A histidine on one of the target's helices sits at the centre of this binding site, with several binder side chains gathered around it. The target is a bacterial HTH arsR-type domain-containing protein, and the binder is a nanobody. Every structure and outcome here is a prediction, and none rests on a binding experiment.

Target sequence: MLIDQIKALASDIRMQMLEWLKDPEGNFPPQGHGAPKEIGICMTHLQHKAALSASSTSSHLAILQQAGLVEATRIGKWTYFRRNESALAAFAEQLKREL

Starting nanobody: QVQLVETGGGLVQPGGSLKLSCAASGSISSLNLMGWYRQAPGKQRELVATMFDDGGINSEDSVKGRFTISRDNAKNTVYLQMNSLKPEDTAVYYCNAGVYEGRPKHYWGQGTQVTVSS

Predicted structure:
């Protein structure tokens, strides 16, 4: 579990995605399909900001999600990603204790 | 480095059409995306349409069916065909290009004004 979170964060772009998701309003344009940014940021906006292919973006988000560091919410045909703040806080506390 | 040159903006009546062009130049043949953003006075810059190097297209819902993004690969040029223009489409339109080289890099044009007014 801890090692999986460390592996998920061993990527400049995955760390960047988490950083961008700290401020969805400041980092991403308005989402035209109506979902509030509190729900998360849709994959295509993350793809655009990362300047990656759809498959690369999906793979990075899956790695973060499998480690429990982001959460996905599906509304209609759109999937939105947001930080799992409780998981990230727990990870940071565990690192402080063990390192 | 990449330079982006936009053309095609102007004044048009509601219901009219314009075609924007953005030519990319420089040493970059590996751009992963090219597209268009717009910014109306007092508003945030918003995504209009993007074409990714795998052929994927993303467009804002309010422009779907009215705006069409296309690319001429030989000229490294992306186009935005804008039909059925409305006053709410009035904005500065910016060309954007992106590449991933260990981290994302985005390039921006200087913008071209589109004004839809009767």
């Amino acid at each position: 579990m801890l090692i999986d979170q460390i592996k998920a964060l061993a990527s400049d772009i995955r760390m960047q995605m988490l950083e961008w998701l700290k401020d969805p309003e400041g980092n991403f344009p308005p989402q035209g399909h109506g979902a509030p940014k509190e729900i998360g940021i849709c994959m295509t906006h993350l793809q655009h900001k990362a300047a990656l292919s759809a498959s690369s973006t999906s793979s990075h988000l899956a790695i973060l999600q499998q480690a429990g560091l982001v959460e996905a919410t599906r509304i209609g045909k759109w999937t939105y990603f947001r930080r799992n703040e409780s998981a990230l806080a727990a990870f940071a506390e565990q690192l402080k204790r063990e390192l | 480095q990449v330079q982006l040159v936009e053309t095609g903006g102007g004044l048009v009546q509601p219901g009219g059409s314009l075609k924007l062009s953005c030519a990319a130049s420089g040493s970059i043949s590996s751009l992963n995306l090219m597209g268009w953003y717009r910014q109306a006075p007092g508003k945030q810059r918003e995504l209009v349409a993007t074409m990714f190097d795998d052929g994927g297209i993303n467009s804002e819902d309010s422009v779907k069916g009215r705006f069409t993004i296309s690319r001429d690969n030989a000229k490294n040029t992306v186009y935005l065909q804008m039909n059925s223009l409305k006053p709410e489409d009035t904005a500065v339109y910016y060309c954007n290009a992106g590449v991933y080289e260990g981290r994302p890099k985005h390039y921006w044009g200087q913008g071209t004004q589109v004004t839809v007014s009767s």

Residues are numbered sequentially along each chain, without an antibody numbering scheme. Each mutant is made from, and compared with, the working design, meaning the best so far.

## Mutant 1

Q: The binder's D54, in CDR2, grazes target A54, while its Y100, in CDR3, rests against target I13 and L52. What do D54E and Y100P do together?

A: They are predicted to impair binding severely, and no reliable pose emerges. Proline removes the aromatic ring and constrains the loop, a plausible cause, though D54E may contribute.

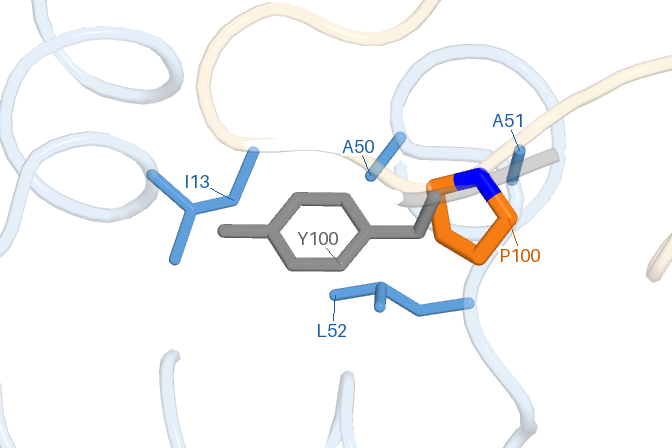
Y100P beside target I13, A50, A51 and L52, with the old side chain gray, the new one orange and the target's residues blue. The close-ups each come from a single predicted structure, whose polar contacts are dashed; the text counts only contacts that most of the models share.

## Mutant 2

Q: In CDR2, the binder's F52 lies against target Q47 and the central histidine, H48. What if F52Y is combined with Y100V, at the contact with target I13 and L52?

A: The pair is expected to hurt badly, leaving the binder's placement uncertain. Valine may be too short, or the added hydroxyl may fit poorly; the two effects cannot be separated.

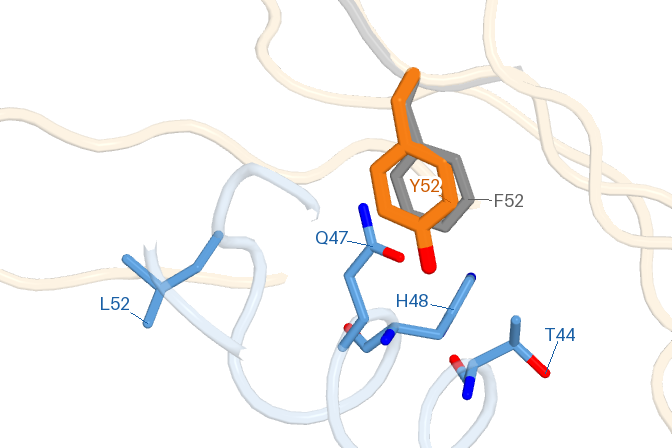
F52Y, overlaid on the earlier pose, near target T44, Q47, H48 and L52.

## Mutant 3

Q: How does Y100L fare alone, exchanging the binder's ring against target I13 and L52 for a branched hydrocarbon?

A: This single replacement is predicted to impair binding sharply, and the model finds no convincing complex. Hydrophobicity alone seems insufficient here, which suggests that tyrosine's reach or flat shape matters.

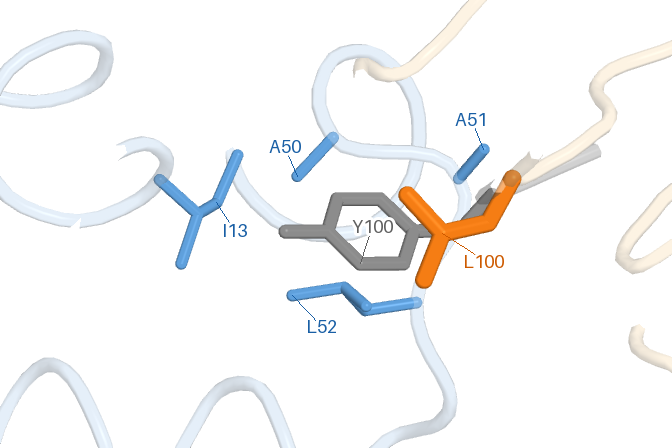
Y100L next to target I13, A50, A51 and L52.

## Mutant 4

Q: The binder's N32, in CDR1, touches target A51 and hydrogen-bonds to its backbone. What follows from N32W?

A: Tryptophan is expected to hurt greatly. No dependable pose remains, probably because so large a ring system cannot fit where asparagine approaches the target's backbone.

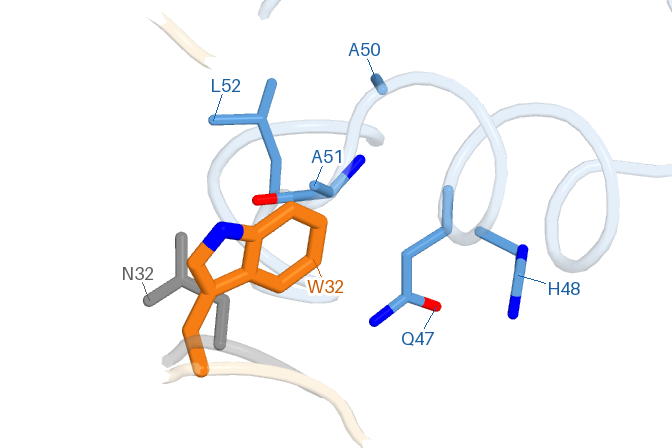
N32W, overlaid on the earlier pose, with target Q47, H48, A50, A51 and L52.

## Mutant 5

Q: The binder's H106, in CDR3, touches target H48 and hydrogen-bonds to the backbones of H48 and K49. What happens when H106Y joins N32L and Y100G, at the contacts with target A51 and with I13 and L52?

A: Together they are predicted to impair binding heavily, with no trustworthy pose. Losing the side chain at binder position 100 could be enough, so this says little about the other replacements.

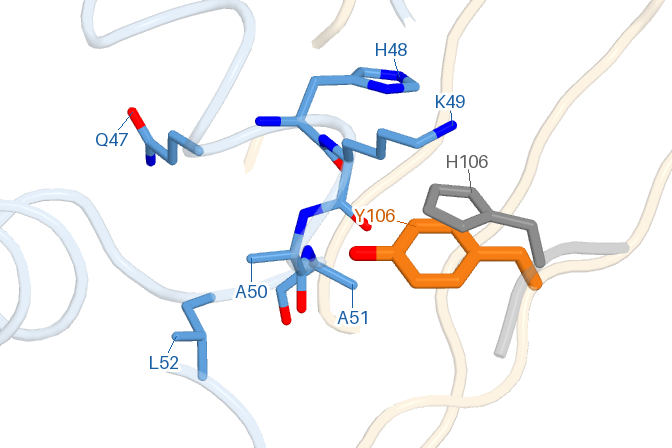
H106Y, overlaid on the earlier pose, beside target residues Q47 through L52.

## Mutant 6

Q: The binder's N32 bonds to the backbone of target A51, and its V99, in CDR3, just brushes that alanine. What about N32E with V99I?

A: Expect this combination to hurt considerably, as the complex is no longer modelled with confidence. Both side chains grow and may crowd target A51, and glutamate also brings a charge that is costly to bury.

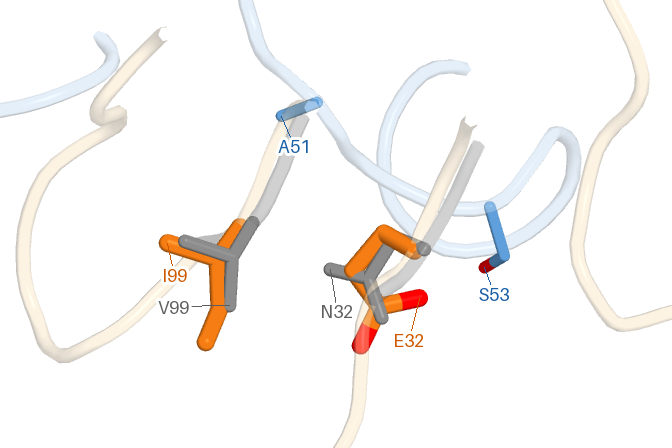
N32E and V99I near target A51 and S53.

## Mutant 7

Q: The binder's L33, in CDR1, sits against target H48 and A51, and its N96, in CDR3, hydrogen-bonds to H48. What is the effect of L33F plus N96L?

A: Predicted binding is about unchanged, and the working design stays as it is. Binder F33 keeps both contacts, while L96 only skims H48. The binder's framework also loses Y37's hydrogen bond to H48 and D61's contact with target G32. Those bonds to the histidine may be dispensable, or the larger ring may compensate.

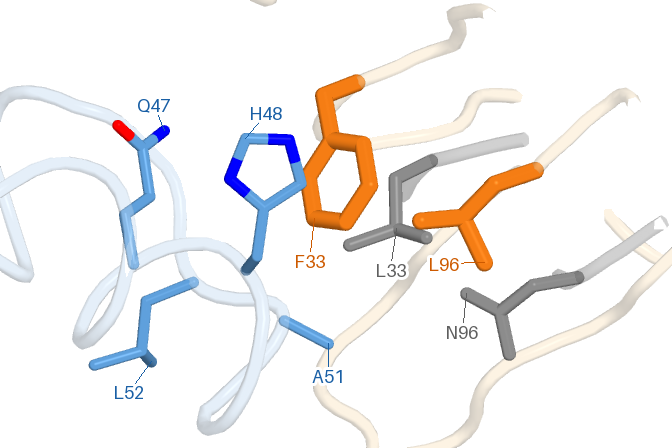
L33F and N96L around target Q47, H48, A51 and L52.

## Mutant 8

Q: The binder's P104, in CDR3, nestles against target I13, W20 and A50. How does P104T change things?

A: It is predicted to improve binding, and the mutant becomes the working design. Binder T104 retains the W20 and A50 contacts, hydrogen-bonds to the backbone of A50, and uses its own backbone to bond to target Q16. Unlike proline, threonine offers a backbone NH and a hydroxyl, which likely explains the gain.

Elsewhere, binder Q44, L47 and F52 pick up contacts with target P30, H48 and A51, respectively. Binder N32 gives up its hydrogen bond and Y37 leaves H48, so neither interaction appears essential.

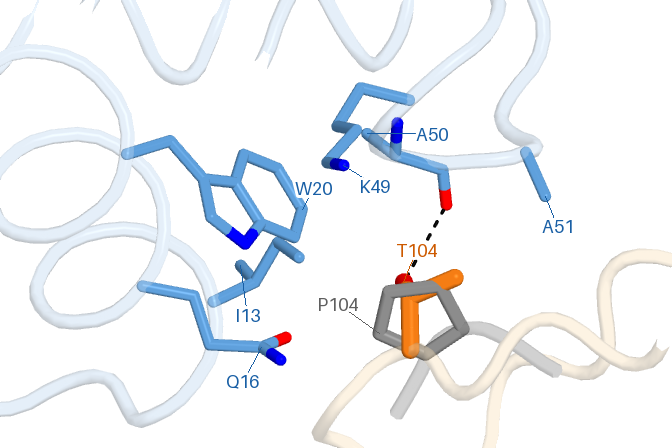
P104T among target I13, Q16, W20, K49, A50 and A51.

## Mutant 9

Q: The binder's N58, in CDR2, touches target H48, whereas its D53 and E101 have no lasting target contacts. What comes of D53S, N58Y and E101R?

A: The trio is expected to help, and all three pass into the working design. Binder Y58 spans target T44 as well as H48, while S53 and R101 still make no stable contact. The ring's broader coverage is a reasonable explanation, but the binder's more positive charge could also matter.

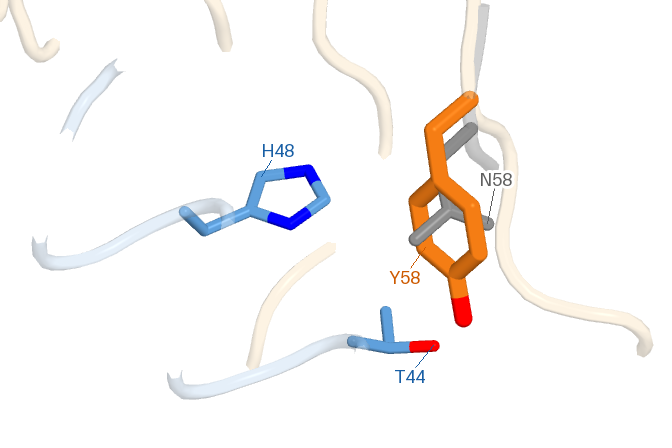
N58Y alongside target T44 and H48.

## Mutant 10

Q: The binder's D54 now skims target S53, its Y100 leans on I13 and L52, and its G102 shares a backbone-to-backbone hydrogen bond with I13. How do D54N, Y100F and G102M fare?

A: They are predicted to impair binding drastically, and no pose is credible. Methionine may disturb a close backbone approach that glycine permits, or tyrosine's hydroxyl may be missed. No replacement can be singled out.

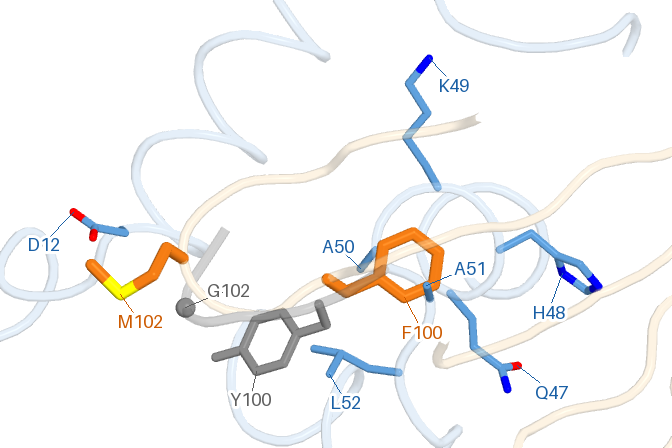
Y100F and G102M, overlaid on the earlier pose, with target D12 and Q47 through L52.

## Mutant 11

Q: The binder's Y58 covers target T44 and H48, and its G98, in CDR3, lightly touches A51. What results from Y58G with G98K?

A: This mutant is expected to hurt binding a great deal, and it has no well-defined pose. Glycine strips away the ring, while lysine puts a long, charged chain where there may be little room. Either could be responsible.

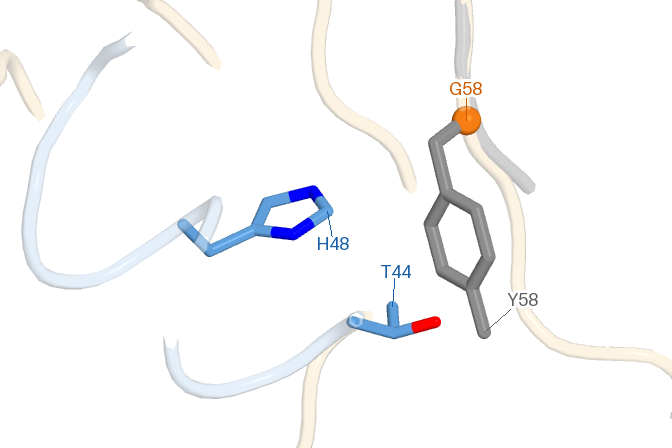
Y58G, overlaid on the earlier pose, near target T44 and H48.

## Mutant 12

Q: The binder's R103, in CDR3, lies along target D12 and Q16. What does R103T do?

A: On its own it is predicted to impair binding strongly. Binder T103 holds no steady contact, its neighbours G102 and T104 lose their backbone bonds to target I13 and Q16, and Y58 slips off H48. Binder E60 gains a bond to the backbone of target G32, but binder K64 ends up near the like-charged target K77. Arginine's length, perhaps aided by its charge near D12, seems to hold CDR3 in place.

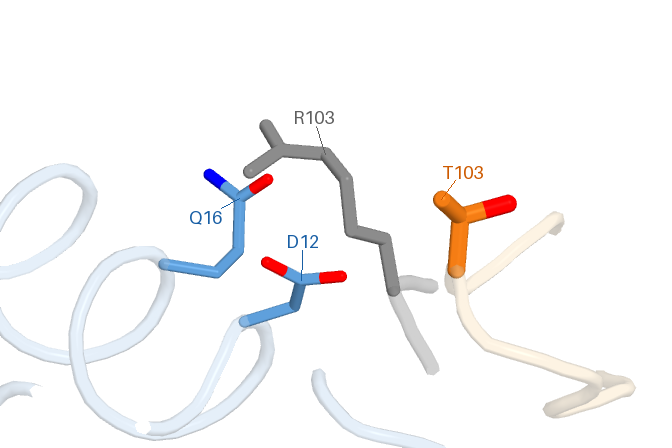
R103T beside target D12 and Q16.

## Mutant 13

Q: The binder's L33 contacts target H48 and A51, its D54 grazes S53, and its Y58 contacts T44 and H48. What happens with L33T, D54E and Y58F?

A: The set is expected to hurt substantially. Binder T33 keeps only A51, F58 keeps only T44, and E54 finds no regular partner. Thinner packing around target H48 is the likely cause, although no one replacement can take the blame.

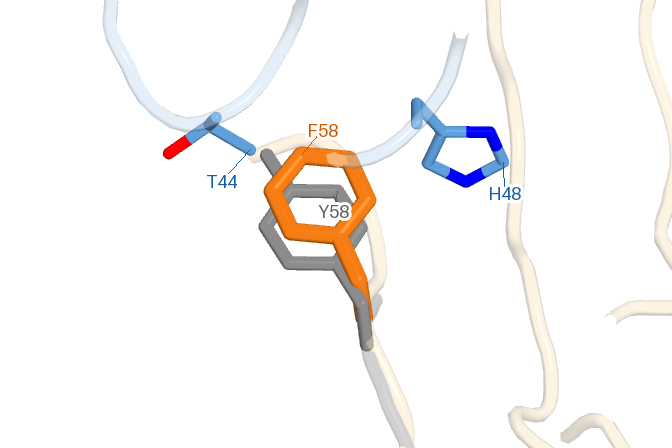
Y58F with target T44 and H48.

## Mutant 14

Q: The binder's G56, in CDR2, has no consistent target contact, and its G98 just reaches target A51. What about G56S and G98A?

A: These are predicted to improve binding, and both enter the working design. Binder S56 remains free of steady contacts, and A98 still only brushes A51. Binder Q44 gains a hydrogen bond to target E25, while H106 loses its bond to the H48 backbone. The local contacts do not explain the gain; replacing flexible glycines may steady the loops.

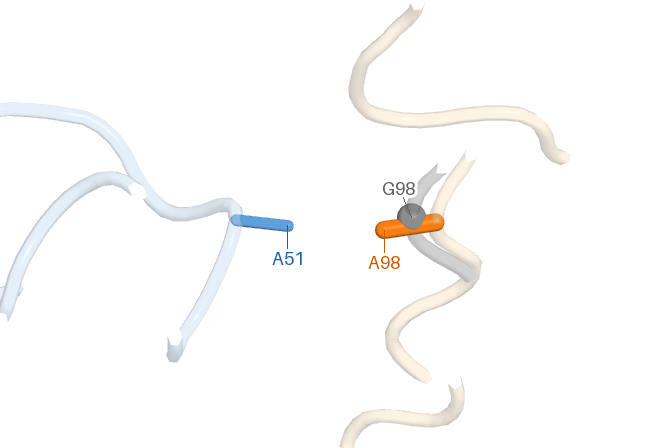
G98A next to target A51.

## Mutant 15

Q: The binder's T50, in CDR2, both presses against target H48 and hydrogen-bonds to it. How does T50Q fare?

A: Glutamine is expected to hurt markedly, and the binder cannot be placed reliably. It can form hydrogen bonds too, but is probably too long for this position next to the histidine.

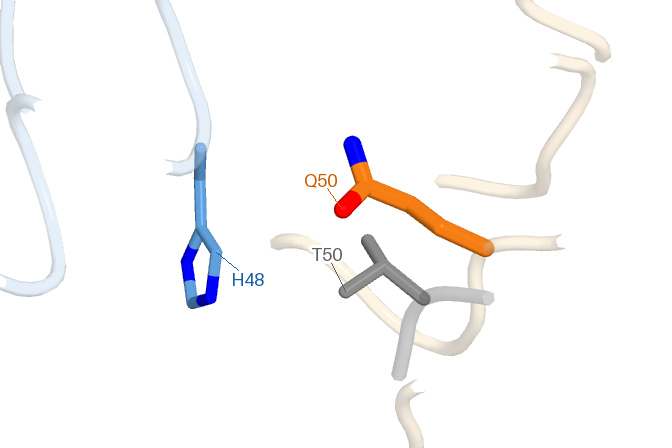
T50Q beside target H48.

## Mutant 16

Q: The binder's F52 meets target Q47, H48 and A51, and its Y100 meets I13 and L52. What follows from F52Y with Y100Q?

A: They are predicted to impair binding severely. The binder adopts a different pose, with Y52 against target K49 and Q100 lacking any stable contact. Losing the ring at position 100 could explain this, and F52Y is never tested alone.

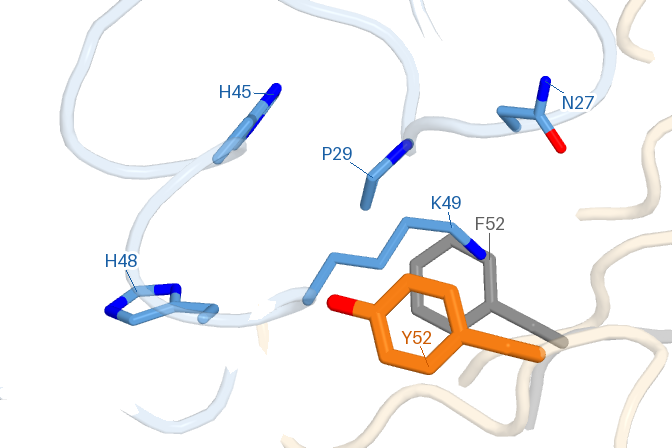
F52Y, with the old binder overlaid on the new pose, near target N27, P29, H45, H48 and K49.

## What the target wants

The best design overall is mutant 14, which carries D53S, G56S, N58Y, G98A, E101R and P104T. It is predicted to bind far better than the starting nanobody, through a confidently modelled interface.

Final sequence: QVQLVETGGGLVQPGGSLKLSCAASGSISSLNLMGWYRQAPGKQRELVATMFSDGSIYSEDSVKGRFTISRDNAKNTVYLQMNSLKPEDTAVYYCNAAVYRGRTKHYWGQGTQVTVSS

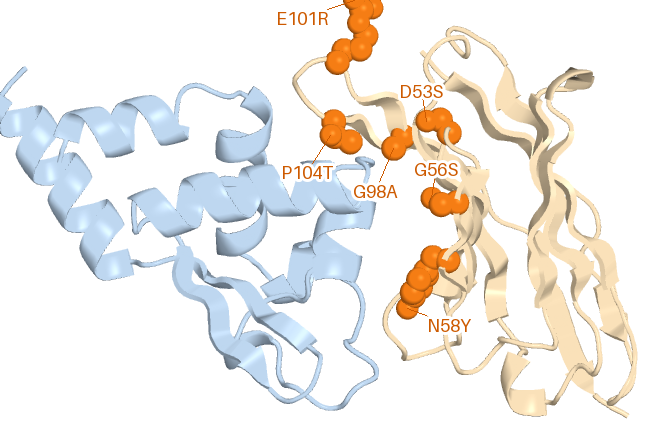
The final complex, with the target pale blue, the binder pale orange and side chains that differ from the start as orange spheres.

The predictions favor enclosing target H48. The binder does this with a hydrophobic side chain at 33, leucine at 47, aromatic rings at 52 and 58, and a short hydrogen-bonding threonine at 50. Binder Q44 adds contacts with target E25 and P30.

In CDR3, they favor tyrosine at 100 against target I13 and L52, arginine at 103 along D12 and Q16, and threonine at 104 bonding to Q16 and A50. Binder G102 and H106 bond to the backbones of target I13 and K49, though neither is replaced alone. Near target A51, compact residues such as binder N32 and A98 appear to suit.

The clearest things to avoid, each predicted to be costly by itself, are binder replacements that add bulk at 32, lengthen 50, shorten 103 or trade the tyrosine at 100 for leucine. Every mutant lacking that tyrosine fares much worse in the predictions, so it is safest left in place.